Target, a metal-dependent phosphohydrolase from Burkholderiaceae: MDKALLVALDERDADTSGHCLRVGLLAESLGRALGVRDDELGSLREAGFAHDIGKIAIPDRVLFKPGALDESEFRQMQTHSAIGERILASQGPQGPAHDRISEAVLHHHERFDGAGYPSGLKASDIPFWARIIAVADCFDAVTMTRPYHDPMPADNALDLIVAGSGTHFDPDVVSAFVTLMSV

Starting minibinder: MDKEELERHRKYVVELAVEQMRKRFKSKGIDLSEDEAHYLVLKVQDAQLGVNPGESARQANELIEEIKR

This is the structural model for those sequences.
């Protein structure tokens, strides 16, 4: 992953940059628990680091809007997955690992039931790494620390993730995540 | 037509998510109302998209903790 892209994201939105770093580390741990080969774990971690880089192209009025997004703003926000893949595809020489990272970034908001975006992929048609990142992404999003509020306890976040098993999330990934978080 | 069909699909997806949320908490001895489960589904969605992520997560957790009491 190009460090310059992570720095640019951090300069614009430190919360999203921090989120991406935590998701990458968590995706690596989850991938290890799921049997991802040791020589692929670094690339899976990088896919997690990169998953939200497309947010650099989302306008401030949408990215930082207080309150709910309207339909047009939501469609605009959804483009971050495709923009992220496009940013990665524009980087230097391509190889199989880089292609796999880009594909995971493109599809990290697909849902196991096929109701996600951008392509509506279902079940095993969703790249395996995207299925891993989806769980890590959700967990981090709901457990973020606030200056004067306790973060959501891990048990509550796990209940929300388990509630999505087989619909939002791959049930095998959820099962591994529950085991991982039960230490 | 495409807008109306897309909106019906979105509503169906939310209804499935609501039902799964209720089933998960029921298995832990907690009876969520449909409105409570719907609230949680929407707050988790907003947090994941980065729409007021801290406030959305706080609101979701507040409801969970109130129900557990």
């Amino acid at each position: 992953m190009d460090k310059a892209l992570l720095v640019a994201l951090d300069e614009r939105d430190a919360d999203t940059s921090g989120h991406c770093l935590r998701v990458g580390l968590l995706a690596e741990s989850l991938g290890r628990a799921l049997g991802v080969r040791d020589d692929e774990l670094g690339s899976l971690r990088e896919a997690g680091f990169a998953h939200d880089i497309g947010k650099i192209a989302i306008p401030d009025r949408v990215l930082f809007k207080p309150g709910a997004l309207d339909e047009s703003e939501f469609r605009q926000m959804q483009t971050h997955s495709a923009i992220g893949e496009r940013i990665l595809a524009s980087q230097g020489p391509q190889g199989p690992a880089h292609d796999r990272i880009s594909e995971a970034v493109l599809h990290h908001h697909e849902r196991f039931d096929g109701a996600g975006y951008p392509s509506g992929l279902k079940a095993s048609d969703i790249p395996f790494w995207a299925r891993i990142i989806a769980v890590a992404d959700c967990f981090d999003a709901v457990t973020m620390t606030r200056p004067y509020h306790d973060p959501m306890p891990a048990d509550n976040a796990l209940d929300l993730i388990v509630a999505g098993s087989g619909t939002h999330f791959d049930p095998d990934v959820v099962s591994a995540f529950v085991t991982l978080m039960s230490v | 037509m495409d807008k109306e069909e897309l909106e019906r699909h979105r509503k169906y997806v939310v209804e499935l998510a609501v039902e799964q949320m209720r089933k998960r908490f029921k298995s832990k001895g907690i009876d969520l109302s449909e409105d409570e489960a719907h609230y949680l589904v929407l707050k988790v969605q907003d947090a994941q998209l980065g729409v007021n992520p801290g406030e959305s997560a706080r609101q979701a957790n507040e409801l969970i903790e109130e129900i557990k009491r």

All structures and outcomes here come from computational predictions, not measurements.

## Round 1: K68H

Q: Binder K68, in helix 4, hydrogen-bonds to target N156. What does histidine do here?

A: The substitution is predicted to be harmless, and the starting design remains the incumbent. H68 only grazes target N156, suggesting that the lysine's hydrogen bond is dispensable.

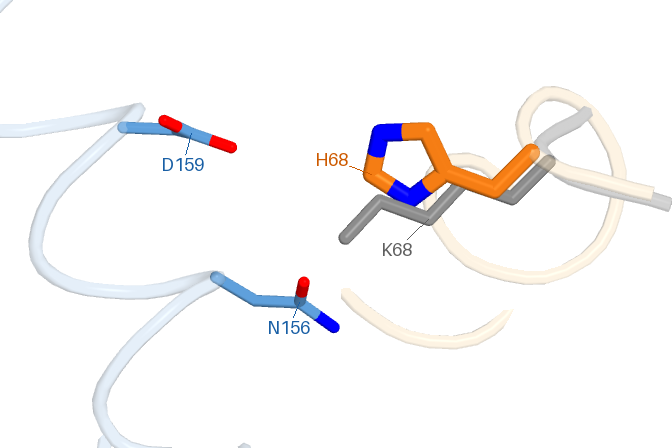
K68H beside target N156 and D159, with the old side chain gray, the new one orange and target residues blue. These views use one predicted model apiece and draw its polar contacts as dashes; a bond that most other predictions lack is treated as absent in the text.

## Round 2: K28R

Q: In helix 2, binder K28 forms a salt bridge with target D159. How does arginine compare?

A: Predicted binding is about the same, so K28 stays. Arginine makes the same salt bridge, and either positive side chain seems to serve.

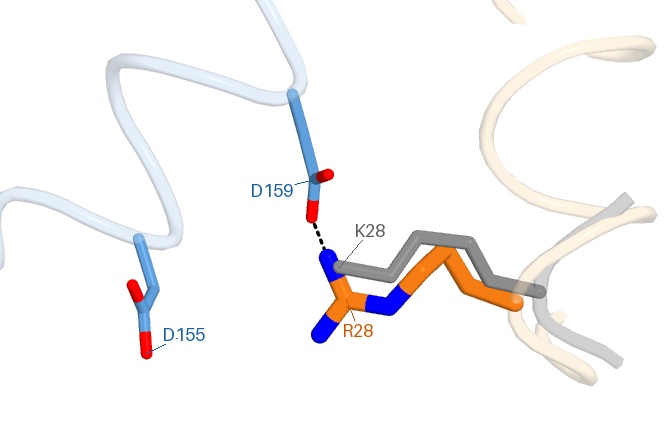
K28R near target D155 and D159.

## Round 3: R24Y

Q: Binder R24, in helix 2, lies against target V162 and forms a salt bridge with target D159. What follows from R24Y?

A: It is predicted to improve binding and enters the incumbent. Y24 hydrogen-bonds to target D159 and rests against target D159, V162 and A163. The ring probably covers this partly nonpolar patch better while retaining a polar link.

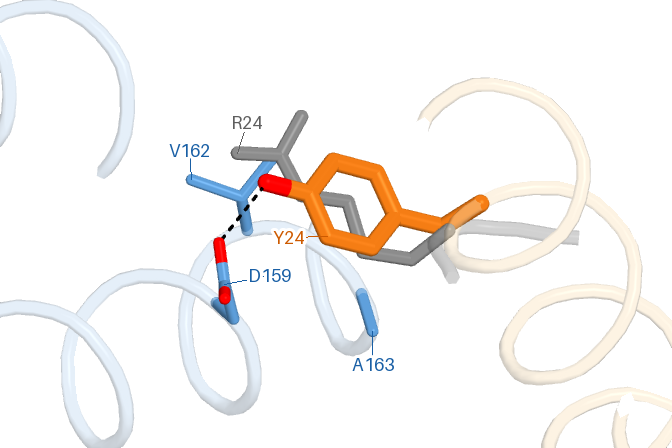
R24Y with target D159, V162 and A163.

## Round 4: G50L

Q: Binder loop residue G50 brushes target K55 and L63. What happens with leucine?

A: G50L is computed to be unfavorable and is dropped. Leucine reaches target L69, but the loop may need glycine's small size or backbone freedom more than that contact.

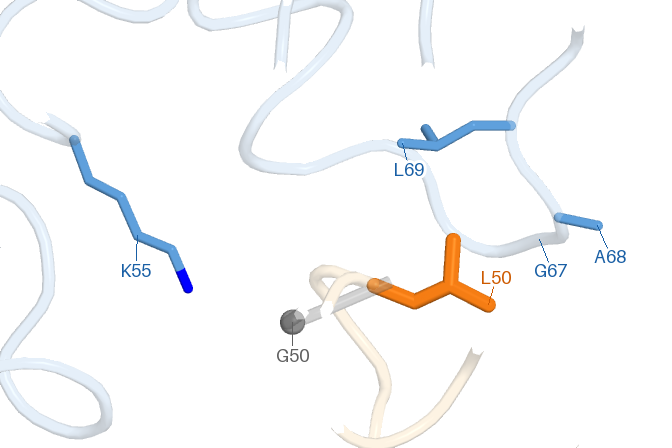
G50L among target K55, G67, A68 and L69.

## Round 5: N61Q

Q: Binder N61, in helix 4, touches target M152 and hydrogen-bonds to target N156. What does lengthening it to glutamine do?

A: It is predicted to impair binding severely, so N61 stays. Glutamine keeps both interactions and adds target P153. The contacts do not explain the loss, though the longer amide may fit with strain.

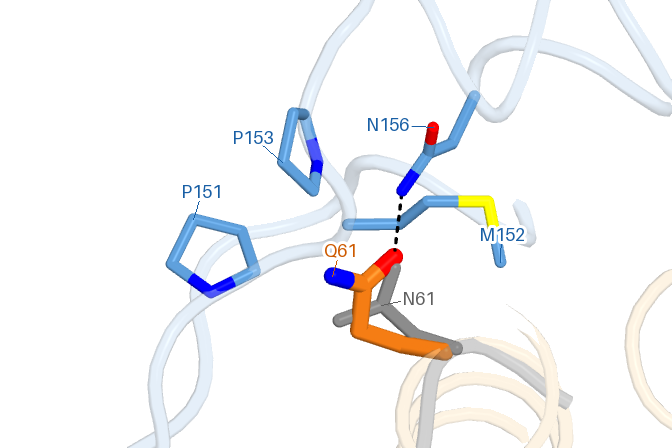
N61Q with target P151, M152, P153 and N156.

## Round 6: L6I and Q20N

Q: Binder L6, in helix 1, grazes target G114. Binder Q20, in helix 2, touches target T167 and hydrogen-bonds to the target backbone at A163 and S165. How do L6I and Q20N fare together?

A: The pair is predicted to be helpful, and both carry forward. I6 meets target R75, while N20 keeps target T167 but gives up the backbone bonds. Those bonds appear dispensable, although neither substitution can be credited alone.

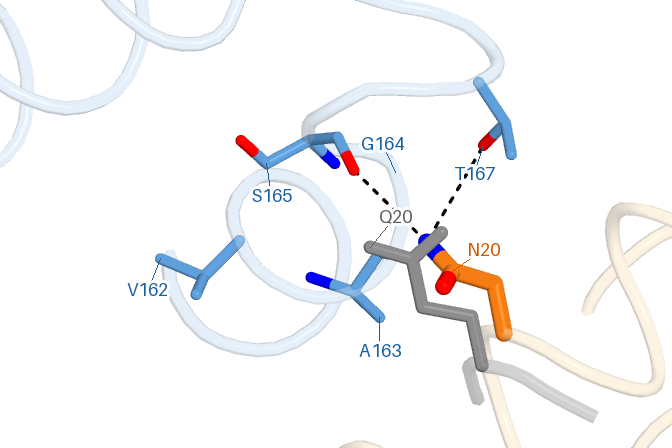
Q20N near target A163, S165 and T167.

## Round 7: V14G

Q: Binder V14 sits in a loop, without lasting target contact. What does removing its side chain do?

A: V14G is predicted to boost binding and is kept. Glycine has no stable target contact either, but binder L40 now meets target L160. A more flexible loop may let the helices settle differently.

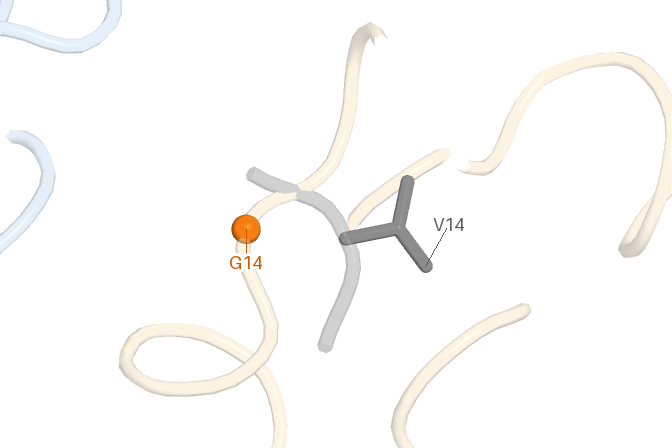
V14G, with no target residue close enough to draw.

## Round 8: K11H and Q48Y

Q: Binder K11, in helix 1, forms a salt bridge with target E71. Binder Q48, in helix 3, nestles against target H109, D137 and C138, hydrogen-bonding to the target's H168 and A134 backbone. What do K11H and Q48Y do together?

A: They are predicted to be harmful, and the incumbent stands. H11 touches target E71 without the salt bridge, and Y48 keeps its neighbors without the hydrogen bonds. Either loss could contribute.

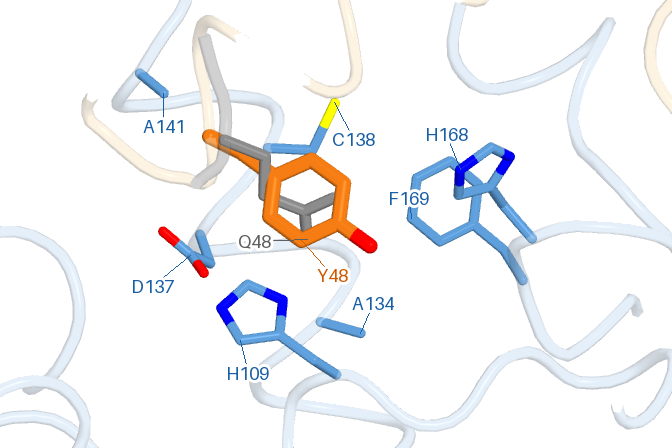
Q48Y among target H109, A134, D137, C138 and H168.

## Round 9: Q48Y

Q: What if binder Q48, with its bonds to target A134 and H168, becomes tyrosine while binder K11 is left alone?

A: Q48Y by itself is predicted to diminish binding and is discarded. Tyrosine hydrogen-bonds to target H168 here, but not to the target's A134 backbone. Its ring may be too bulky for the site.

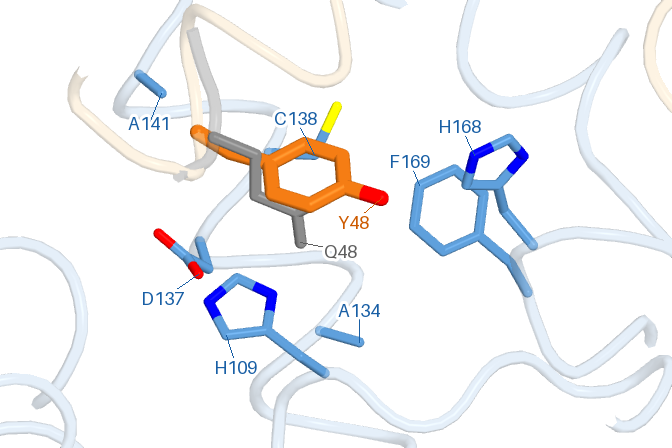
Q48Y alone, with target H109, A134, D137, C138 and H168.

## Round 10: K28Y

Q: In the incumbent, binder K28 only skims target D159. How does tyrosine fare at this helix 2 position?

A: K28Y is computed to be neutral and is not adopted. Tyrosine finds no lasting target partner, so the position probably contributes little by now.

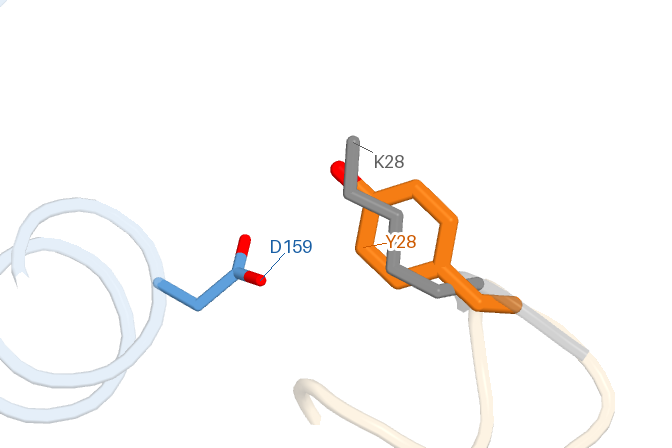
K28Y near target D159.

## Round 11: Y12K

Q: Binder Y12, in helix 1, leans on target F74. What is the effect of lysine?

A: Y12K is predicted to impair binding, and Y12 is retained. Lysine holds no steady contact with the target, which suggests that the packing between aromatic rings matters.

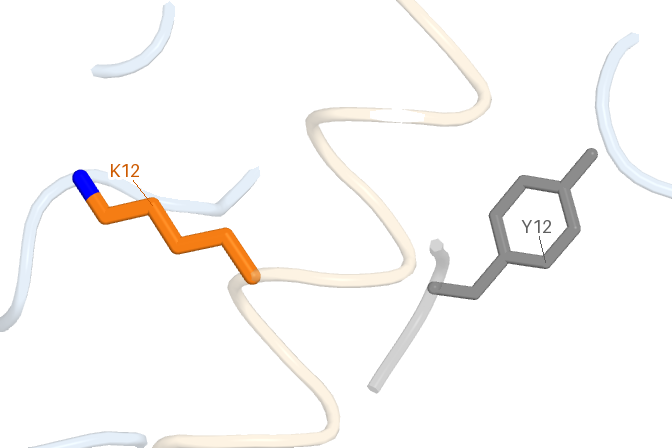
Y12K, with the old binder laid onto the new pose and no target residue near enough to draw.

## Round 12: N61W

Q: Binder N61 contacts target M152 and hydrogen-bonds to target N156. What about tryptophan here?

A: This substitution is computed to be unfavorable and is set aside. W61 spreads across target D150 through P153 but loses the hydrogen bond. Since glutamine keeps that bond and fares worse still, asparagine's particular fit is probably what counts.

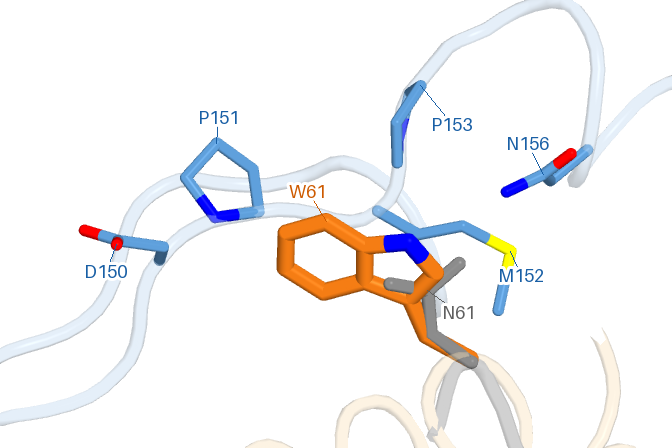
N61W with target D150 through P153 and N156.

## Round 13: K11T

Q: Binder K11 pairs its charge with target E71. What happens when it becomes threonine?

A: K11T is predicted to be harmless, leaving the incumbent as it is. Threonine has no stable target contact, so the salt bridge seems to add little. This also points toward Q48Y as the main liability in round 8.

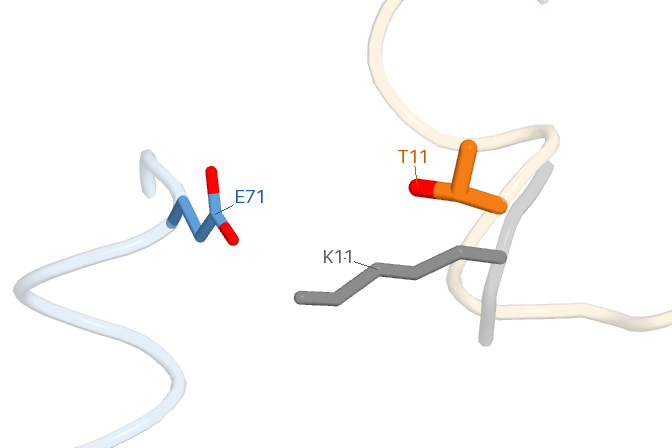
K11T near target E71.

## Round 14: Q48N

Q: Binder Q48 reaches target H109, A134, D137, C138 and H168. How does the shorter asparagine compare?

A: Predicted binding hardly changes, and Q48 stays. N48 sits against target C138 and hydrogen-bonds to its backbone. The site apparently accepts either amide more readily than a tyrosine ring.

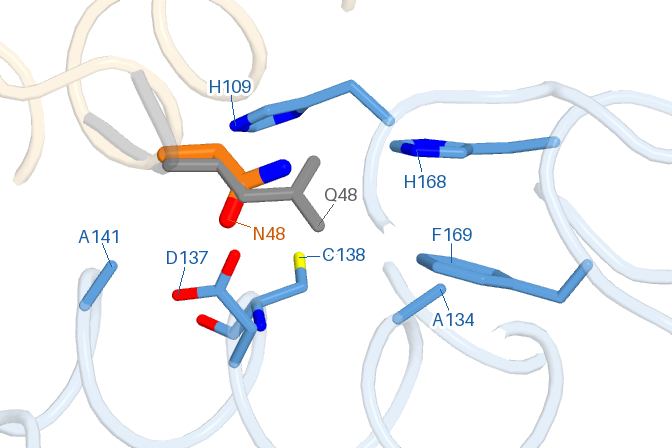
Q48N among target H109, A134, D137, C138 and H168.

## Round 15: A57I

Q: Binder A57, in helix 4, rests against target V142 and P151. What does isoleucine do there?

A: A57I is predicted to diminish binding sharply and is rejected. I57 touches target V142 and M152, while binder Q48 loses target H109. The branched side chain may wedge into a tight spot and shift the binder.

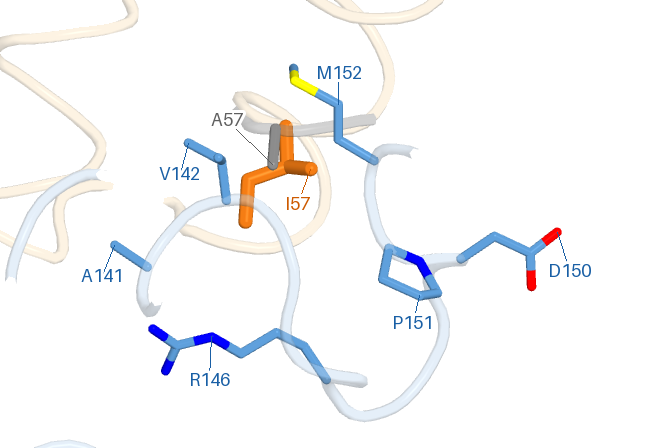
A57I with target V142, P151 and M152.

## Round 16: E65N

Q: Binder E65, in helix 4, hydrogen-bonds to target N156. What comes of switching to asparagine?

A: The computed effect is neutral, and E65 remains. N65 bonds to the same partner, so a negative charge seems unnecessary here.

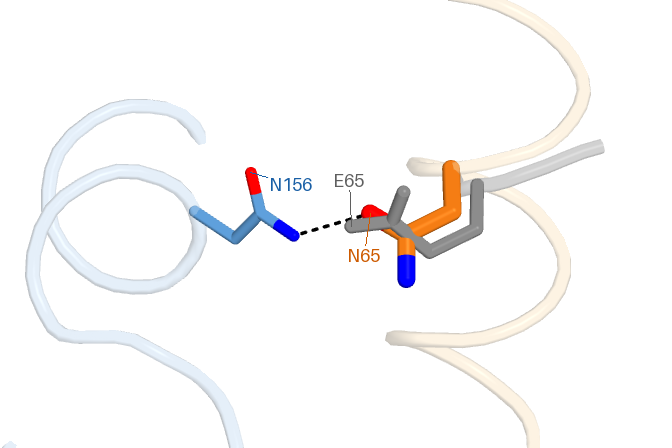
E65N beside target N156.

## Round 17: G14I and R58K

Q: Binder loop residue G14 has no regular target partner, and binder R58, in helix 4, brushes target H149 and P151. How does G14I with R58K fare?

A: The pair is predicted to be harmful, and neither is kept. I14 finds no steady contact, and K58 just skims target H149. Elsewhere, binder M21 and L40 lose packing, binder Q48 loses its backbone bond, and binder E7 approaches the like-charged target E71. Losing glycine's flexibility would fit round 7, but the substitutions' effects cannot be separated.

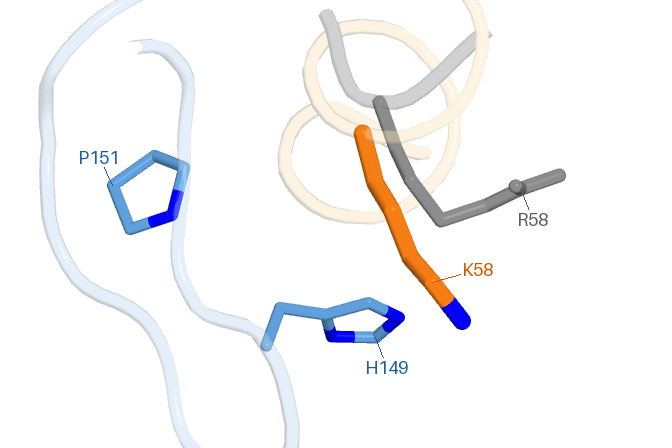
R58K near target H149 and P151.

## Round 18: V44M

Q: Binder V44, in helix 3, touches target L160. What does methionine do in its place?

A: V44M is computed to be favorable and joins the incumbent. M44 keeps target L160 and extends to target C138, H168 and F169, probably filling a largely hydrophobic space beyond valine's reach. Binder Q45 takes over from binder Q48 in bonding to target H168. Both Q45 and the backbone of binder V13 gain hydrogen bonds to target R111.

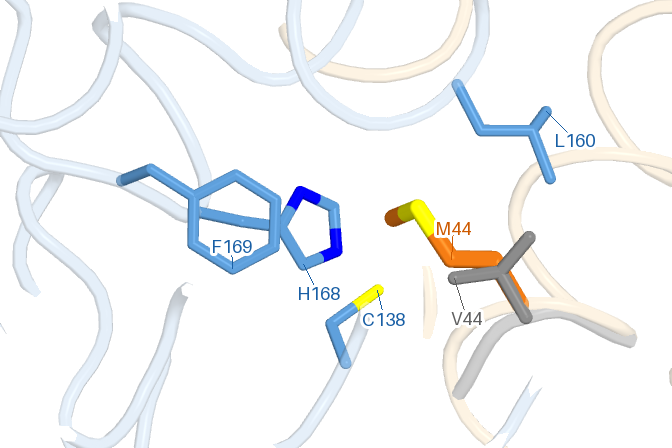
V44M with target C138, L160, H168 and F169.

## The overall best design

The best design carries L6I, V14G, Q20N, R24Y and V44M, and is predicted to bind far better than the start: MDKEEIERHRKYVGELAVENMRKYFKSKGIDLSEDEAHYLVLKMQDAQLGVNPGESARQANELIEEIKR

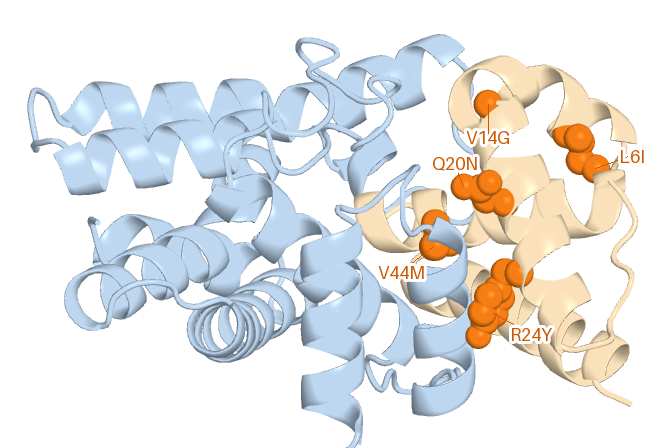
The final complex, with the target pale blue, the binder pale orange and side chains that differ from the start as orange spheres.

## What this target wants

The predictions favor nonpolar coverage around target L160 and A163. A long, flexible methionine suits binder position 44, and at position 24 a tyrosine both covers the surface and hydrogen-bonds to target D159. Binder M21 and I64 line this region too, though neither is varied. Elsewhere, the models favor an aromatic ring at binder position 12 against target F74, an amide at 48 near target C138, a small alanine at 57 against target V142, and asparagine at 61 beside target M152 and N156. Glycine is preferred at binder loop positions 14 and 50, and binder I6 and N20 are supported only as a pair.

The binder's charged positions 11, 28, 65 and 68 tolerate the single substitutions tried, without predicted gain. What the predictions advise against is trading the ring at binder position 12 for lysine, or adding bulk at 48, 50 and especially 57 and 61, even where the larger side chain touches more of the target.